# Reading a nanobody interface with an XdhC/CoxF maturation factor

The target is a xanthine and CO dehydrogenase maturation factor of the XdhC/CoxF family, from Paracoccaceae, and the chain shown may be one domain of it. The binding site spans helices and neighbouring loops, mixing charged side chains with small nonpolar patches. All structures and binding effects described here are computed, with no measurement behind them.

Target sequence: MVVFGEGPEADGFAMLAAAAGYPVARPDRARPEEIDPRSAVVLFFHDHERELDILTAALDSDAFWIGAQGSRTAHARRCEGLQDRGVAKPAIDRVRGPIGLIPGTRDPRVLSISVLAEIIEAAR

Starting nanobody: QVQLQESGGGLVQAGGSLRLSCAASRSISSFKFINWYRQPPGMQRELVATIARRNRAYYADSVKGRFTISRDRARNTVYLQMNSLKPEDTGVYYCNAIRYLGGGSSAESYWGQGTQVTVSS

Predicted complex (target, then binder):
Amino acid sequence: MVVFGEGPEADGFAMLAAAAGYPVARPDRARPEEIDPRSAVVLFFHDHERELDILTAALDSDAFWIGAQGSRTAHARRCEGLQDRGVAKPAIDRVRGPIGLIPGTRDPRVLSISVLAEIIEAAR
Amino acid sequence: QVQLQESGGGLVQAGGSLRLSCAASRSISSFKFINWYRQPPGMQRELVATIARRNRAYYADSVKGRFTISRDRARNTVYLQMNSLKPEDTGVYYCNAIRYLGGGSSAESYWGQGTQVTVSS
């Protein structure tokens, strides 16, 4: 797992994934050369510009799953931001959002389980 | 600034192949994305393929499996190999390069002049 972001959502997800036995990295920026096909990239960011920089770099990788926390409206804004940066629609479509199998949760613990389950399902 | 020049267009029978080239006047290594677009007669320009800086490629659904985007860094050139061409592939093909500086900067977008591809039935 490659986890980006700060705060209880990012911290809770990273702890849960590590406890389940997954390797977890929490870099300050996306390094596509270090992201392999067995990697899932997940963003728990509130900073719109930093999030888009990370996503643009991650889209230059072979990660099996790329997703970012946010409402459907936040995801639409994110896709517009990627488009404004010149990211082509087939690449933008690779970014998952909203993430998690359990919709509409504000509880970081539920969100962490919901997102981890989605990633495990995609890895099958 | 960078100038892009497309070449390799022409008339080809359906089922045939063409390879388009996009030559850049400066190094292409700094561009985040290099794209091929096409404009069919009487229609809006549409994305065909994109190649990211580390060569991850993406394709429009209509061309997947038939077209391949690639680059030659030493020649500062990006290619579009078009196989199994159909009359629907007819249009003007444009090369487009995207430079993004990060940190909230707007992307810089550079366009070529276009090359005509005509696929006869």
């Amino acid at each position: 797992m490659v986890v980006f972001g700060e705060g209880p959502e990012a911290d809770g997800f990273a702890m849960l994934a590590a406890a389940a036995g997954y390797p977890v990295a929490r870099p300050d920026r996306a390094r596509p050369e270090e992201i392999d096909p067995r990697s899932a990239v997940v963003l728990f960011f509130h900073d719109h510009e930093r999030e888009l920089d990370i996503l643009t770099a991650a889209l230059d990788s072979d990660a099996f799953w790329i997703g970012a926390q946010g409402s459907r409206t936040a995801h639409a804004r994110r896709c517009e931001g990627l488009q404004d940066r010149g990211v082509a629609k087939p690449a933008i479509d690779r970014v998952r959002g909203p993430i998690g199998l359990i919709p509409g949760t504000r509880d970081p613990r539920v969100l962490s389980i919901s997102v981890l389950a989605e990633i495990i399902e995609a890895a099958r | 600034q960078v100038q892009l020049q497309e070449s390799g267009g022409g008339l080809v029978q359906a089922g045939g192949s063409l390879r388009l080239s996009c030559a850049a006047s400066r190094s292409i290594s700094s561009f985040k994305f290099i794209n091929w677009y096409r404009q069919p007669p009487g229609m809006q320009r549409e994305l065909v393929a994109t190649i990211a800086r580390r060569n991850r490629a993406y394709y429009a659904d209509s061309v997947k499996g038939r077209f391949t985007i690639s680059r030659d860094r030493a020649r500062n050139t990006v290619y579009l190999q078009m196989n199994s061409l159909k009359p629907e592939d007819t249009g003007v093909y444009y090369c487009n390069a995207i430079r993004y500086l990060g940190g909230g900067s707007s992307a810089e977008s550079y366009w070529g002049q276009g090359t005509q591809v005509t696929v006869s039935s």

Residues are numbered sequentially along each chain, without an antibody numbering scheme. At the start, the binder's CDR2 loop gathers around target D60, its CDR1 residue F33 rests on target T56 and V87, and its CDR3 lies by target D53, R85 and G86. Each trial alters the parent, meaning the best design so far, and is compared with it.

## CDR1 and CDR3 beside target R85 and G86

Trial 1 makes the substitution N35T in CDR1, where the asparagine only grazes target G86. Predicted affinity is about the same, so the parent stays. The threonine is just as marginal a contact, which probably explains why the exchange matters little, despite small shifts elsewhere in the interface.

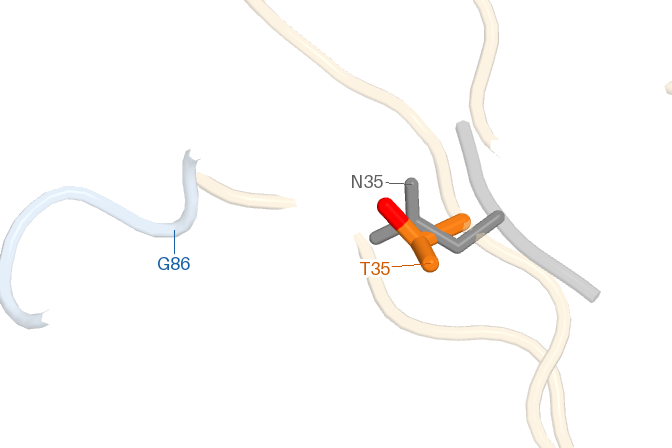
N35T beside target G86, with the old side chain in gray, the new one in orange and the target in blue. These views use one predicted model apiece and draw its polar contacts as dashes; only those that persist from model to model count as bonds in the text.

Trial 2 tests A107V in CDR3, replacing an alanine that rests against target R85. Computed binding goes up, and this design becomes the parent. The valine keeps that contact, while binder Y100 gains a hydrogen bond to the backbone of target R85 and binder I98 eases away from target G86. A larger nonpolar side chain may cover the hydrocarbon stem of the arginine better.

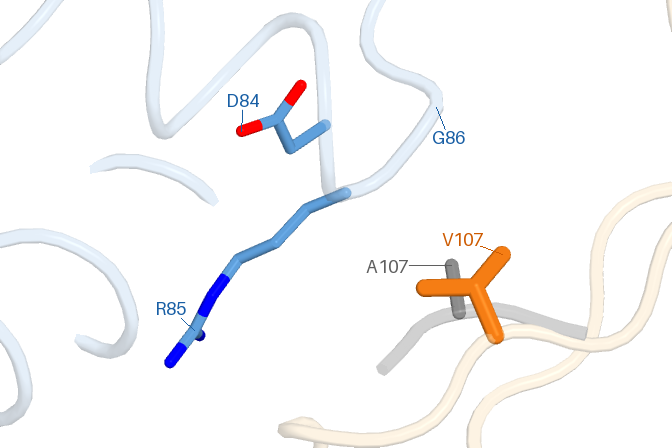
A107V with target D84, R85 and G86.

## CDR2 and CDR3 along the acidic surface

Trial 3 introduces R56Q in CDR2. The arginine lies against target D60 and forms a salt bridge with target D62, but also sits near the positive charge of target R94. The predicted effect is neutral, and R56 stays. The glutamine touches target D60 and S61. Removing the charge gives up an attraction and a repulsion together, and the two may roughly cancel.

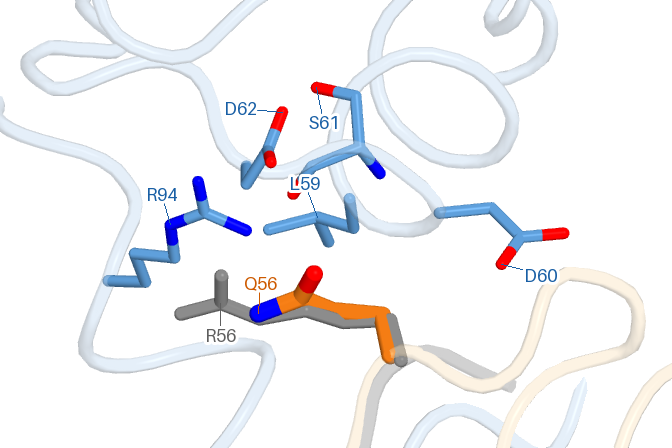
R56Q with target L59, D60, S61, D62 and R94.

In trial 4, G103R replaces a CDR3 glycine that just brushes target D53. The substitution is predicted to be harmless, but brings no gain and is not kept. The arginine only skims target D53 and R85, forming no salt bridge. An opposite charge nearby seems to offer little unless the groups actually pair.

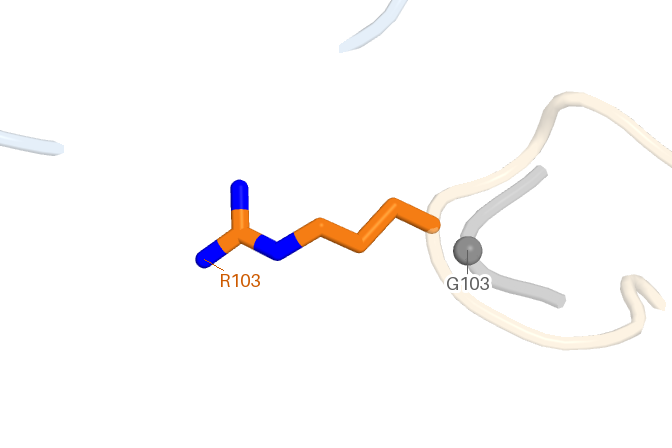
G103R, with no target residue close enough to be drawn.

Trial 5 makes R54S in CDR2, where the arginine lies across target P32, E33 and D60 and hydrogen bonds to D60 through its backbone. Predicted affinity is lower, so the parent stands. The serine keeps the backbone bond and adds others to target D60, but no longer reaches P32 or E33. The added bonds, which must compete with water, apparently do not repay the lost coverage.

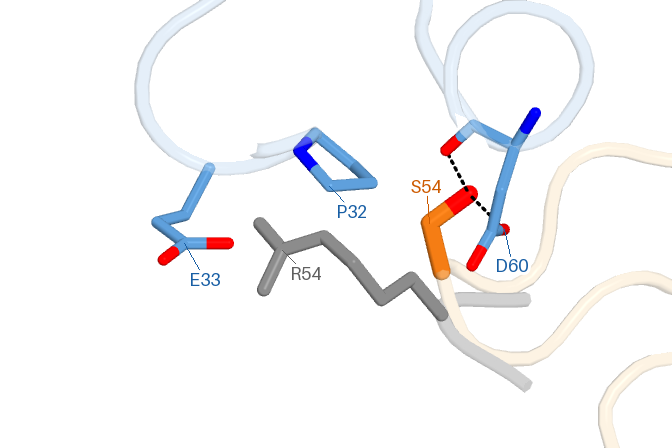
R54S with target P32, E33 and D60.

## CDR2 and its neighbours, from target A88 to D60

Trial 6 tests T50N, at a CDR2 threonine that sits against target A88. The predicted effect is strongly negative, and T50 is retained. The variant has no reliably modelled binding position, so its contacts cannot be read. Asparagine lacks the threonine's methyl group and may put a polar amide where it finds no partner, though this is conjecture.

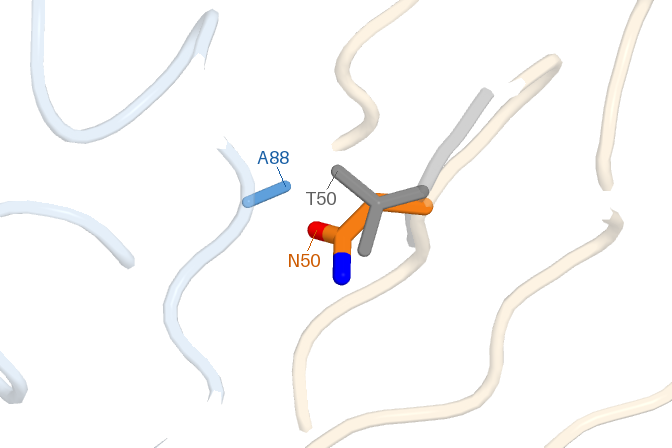
T50N beside target A88.

Trial 7 combines A52M and R54L in CDR2. The alanine touches only target D60, while the arginine spans target P32, E33 and D60. The pair is predicted to be helpful, and both pass into the new parent. The methionine reaches target L59 as well as D60, and the leucine preserves the arginine's contacts, including the backbone hydrogen bond. Position 54 thus seems to need bulk more than charge. Extra nonpolar contact at 52 could explain the gain, but neither substitution is tested alone.

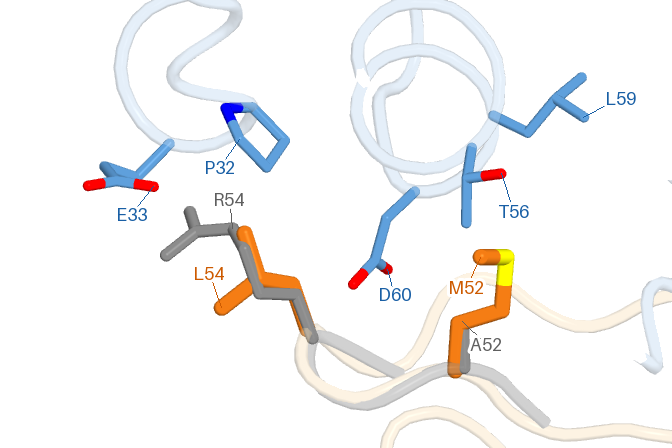
A52M and R54L with target P32, E33, T56, L59 and D60.

Trial 8 pairs F33L in CDR1 with I98M in CDR3. In the parent, the phenylalanine covers target G86 and V87, and the isoleucine hardly reaches G86. Computed binding goes down sharply, and both substitutions are dropped. No dependable arrangement of the complex emerges. Losing a broad ring over the target's loop is a plausible cause, but the methionine may contribute too.

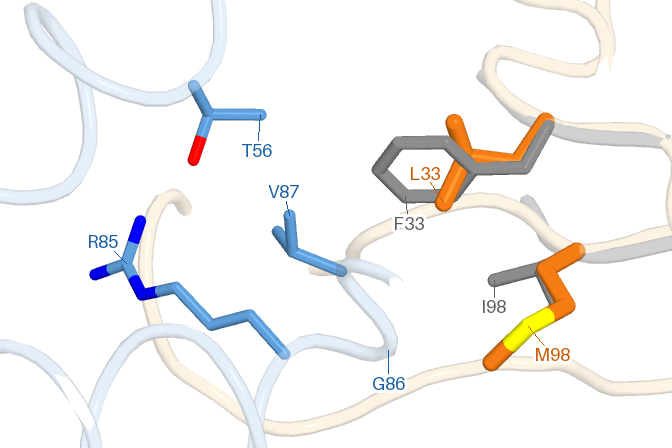
F33L and I98M, laid onto the parent's pose, with target T56, R85, G86 and V87.

In trial 9, M52G removes the CDR2 side chain that lies on target L59 and D60. Predicted affinity is much lower, so M52 stays. The glycine is left with a faint contact to target D60. This supports a role for the methionine's packing, although glycine may also loosen the loop, so the result does not measure methionine's advantage over the original alanine.

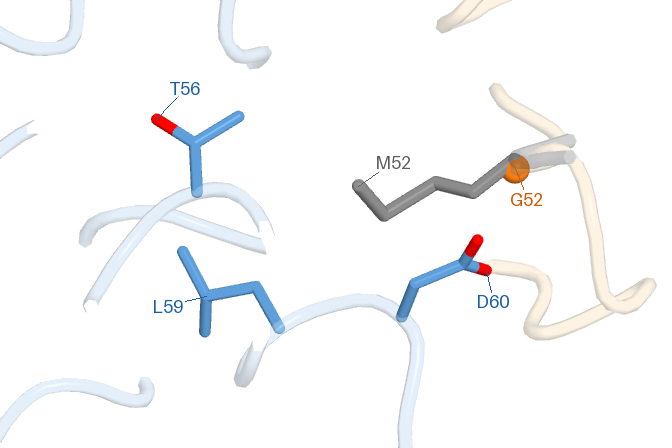
M52G with target T56, L59 and D60.

## CDR3 facing target D53 and R85

Trial 10 tries G103L, at the glycine that now lightly brushes target D53 and R85. Computed binding holds steady, and the parent is unchanged. The leucine makes only a glancing contact with target D53. Since arginine also makes little difference here, the position probably lies at the fringe of the interface.

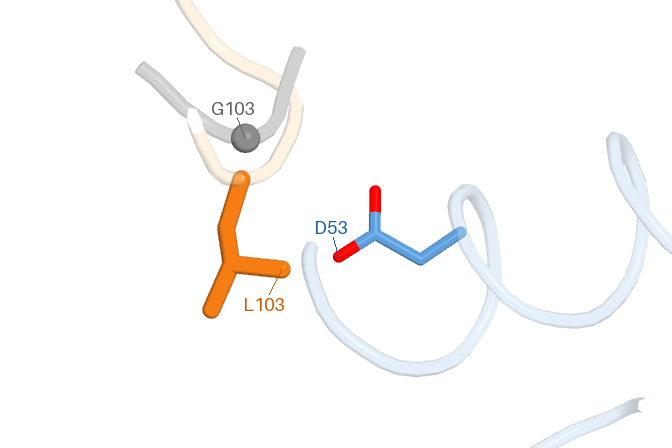
G103L beside target D53.

Trial 11 makes Y100D. The tyrosine leans on target T56 and R85 and hydrogen bonds to the backbone of R85. The substitution is predicted to be harmless, though it is not adopted. The aspartate has no lasting contact with the target, so the contacts do not explain the result. A residue can look well engaged and still be replaceable.

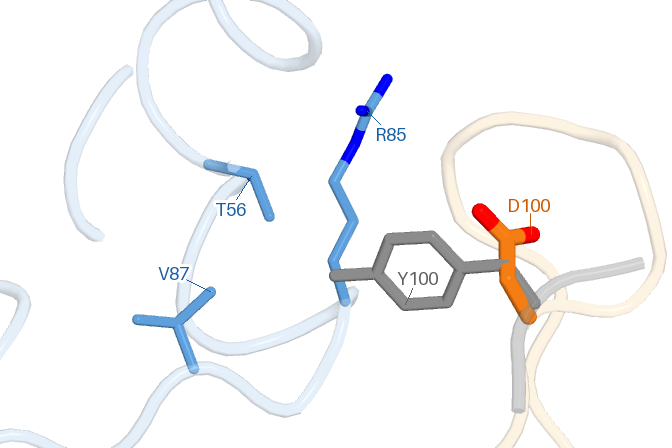
Y100D with target T56, R85 and V87.

With G104Y, trial 12 replaces a glycine that scarcely meets target R85. Predicted affinity is essentially unchanged, and the glycine stays. The tyrosine does settle against target D53 and R85. Perhaps the cost of restricting the loop or shielding charged groups from water offsets the new contact.

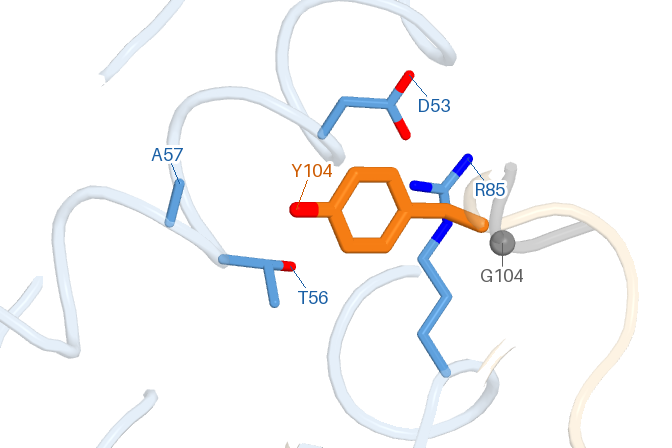
G104Y with target D53, T56, A57 and R85.

## The patches at target P32 and D84 to A88

Trial 13 combines F33L in CDR1 with L54W in CDR2. The phenylalanine rests on target G86 and V87, while binder L54 covers target P32, E33 and D60 and makes its backbone bond to D60. The predicted effect is large and negative, and neither substitution is kept. The variant cannot be placed on the target with confidence. F33L is shared with trial 8, which points toward the lost ring, but it is never tested alone and the bulky tryptophan may also fit poorly.

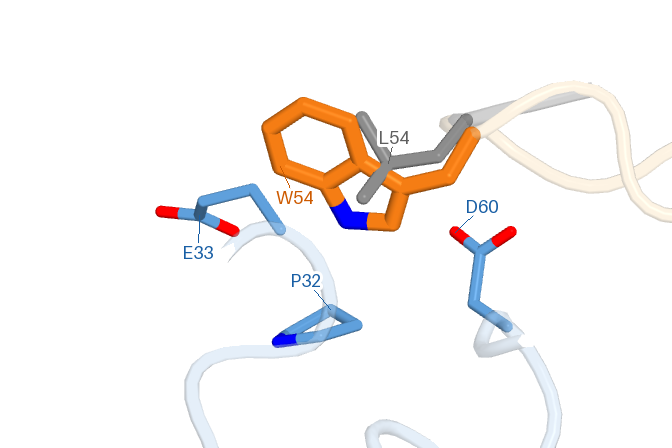
L54W, laid onto the parent's pose, with target P32, E33 and D60.

Trial 14 introduces V107K in CDR3, where the valine sits against target R85. Predicted affinity is higher, and the variant becomes the parent. The lysine keeps that contact and adds a hydrogen bond to the backbone of target D84. Its hydrocarbon stem likely does the valine's job while its amino group reaches a carbonyl oxygen, which may be why it suits a position beside another positive residue.

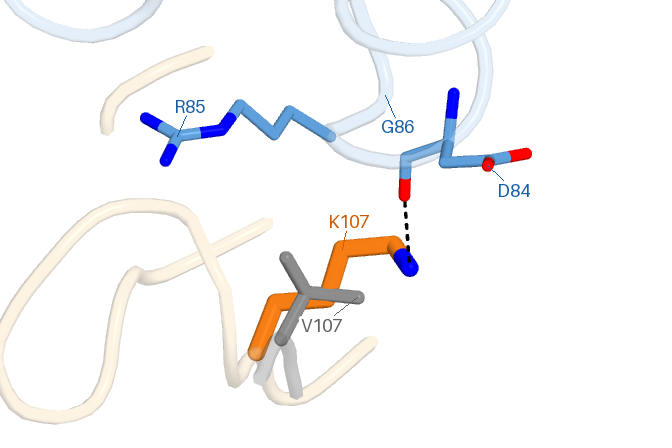
V107K with target D84, R85 and G86.

Trial 15 tests T50Q, at the CDR2 threonine resting on target A88. Computed binding stays about level, so T50 remains. The glutamine lies against target V87 and A88 and hydrogen bonds to the backbones of target G86 and A88. Being one carbon longer than asparagine, it may reach partners that the shorter amide cannot, with those bonds only repaying the cost of leaving water.

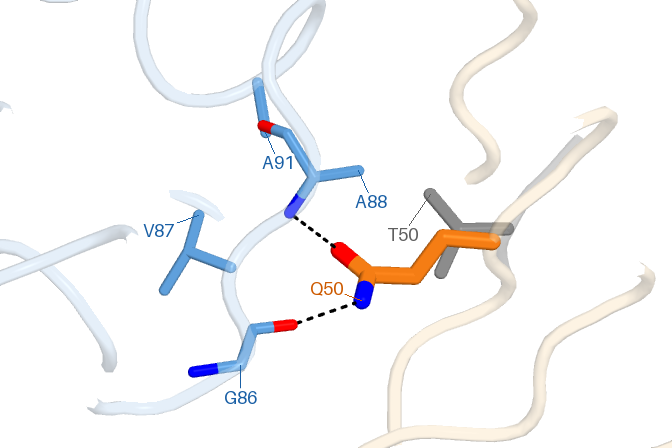
T50Q with target G86, V87, A88 and A91.

## The whole interface

The best design is the one from trial 14. It differs from the start by A52M, R54L and A107K, the last reached by way of valine. Its predicted affinity is much higher than the starting design's, and its interface is modelled with confidence.

Final nanobody: QVQLQESGGGLVQAGGSLRLSCAASRSISSFKFINWYRQPPGMQRELVATIMRLNRAYYADSVKGRFTISRDRARNTVYLQMNSLKPEDTGVYYCNAIRYLGGGSSKESYWGQGTQVTVSS

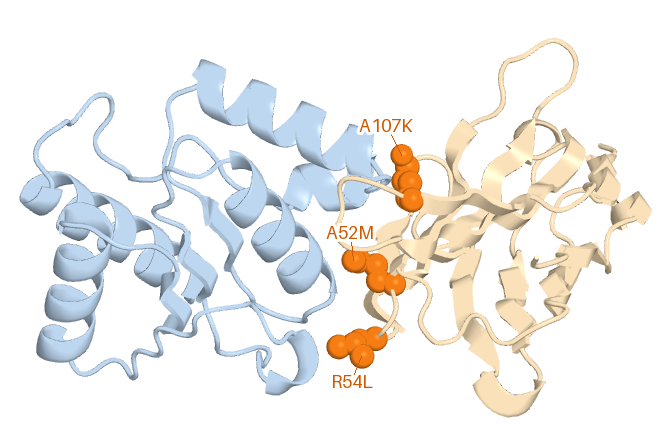
The final complex, with the target in pale blue, the binder in pale orange and the side chains that differ from the start as orange spheres.

The predictions favor a binder whose CDR2 wraps around target D60. That means a long nonpolar side chain such as methionine at 52, over target T56, L59 and D60, and one at 54 that reaches target P32 and E33, as leucine does. Backbone hydrogen bonds from binder 53 and 54 to target D60 support this patch. Binder Y58 and framework L47 add contacts around target P90, though neither is tested.

Along target D84 to A88, the predictions favor lysine at binder 107, threonine or glutamine at 50, and probably the phenylalanine ring at 33. Binder positions 35, 56, 100, 103 and 104 tolerate the substitutions tried without a predicted gain. The choices to avoid are glycine at 52, serine at 54, asparagine at 50 and, less certainly, leucine at 33. Preserving close side-chain packing in CDR2 appears to serve computed binding better than simply adding hydrogen bonds.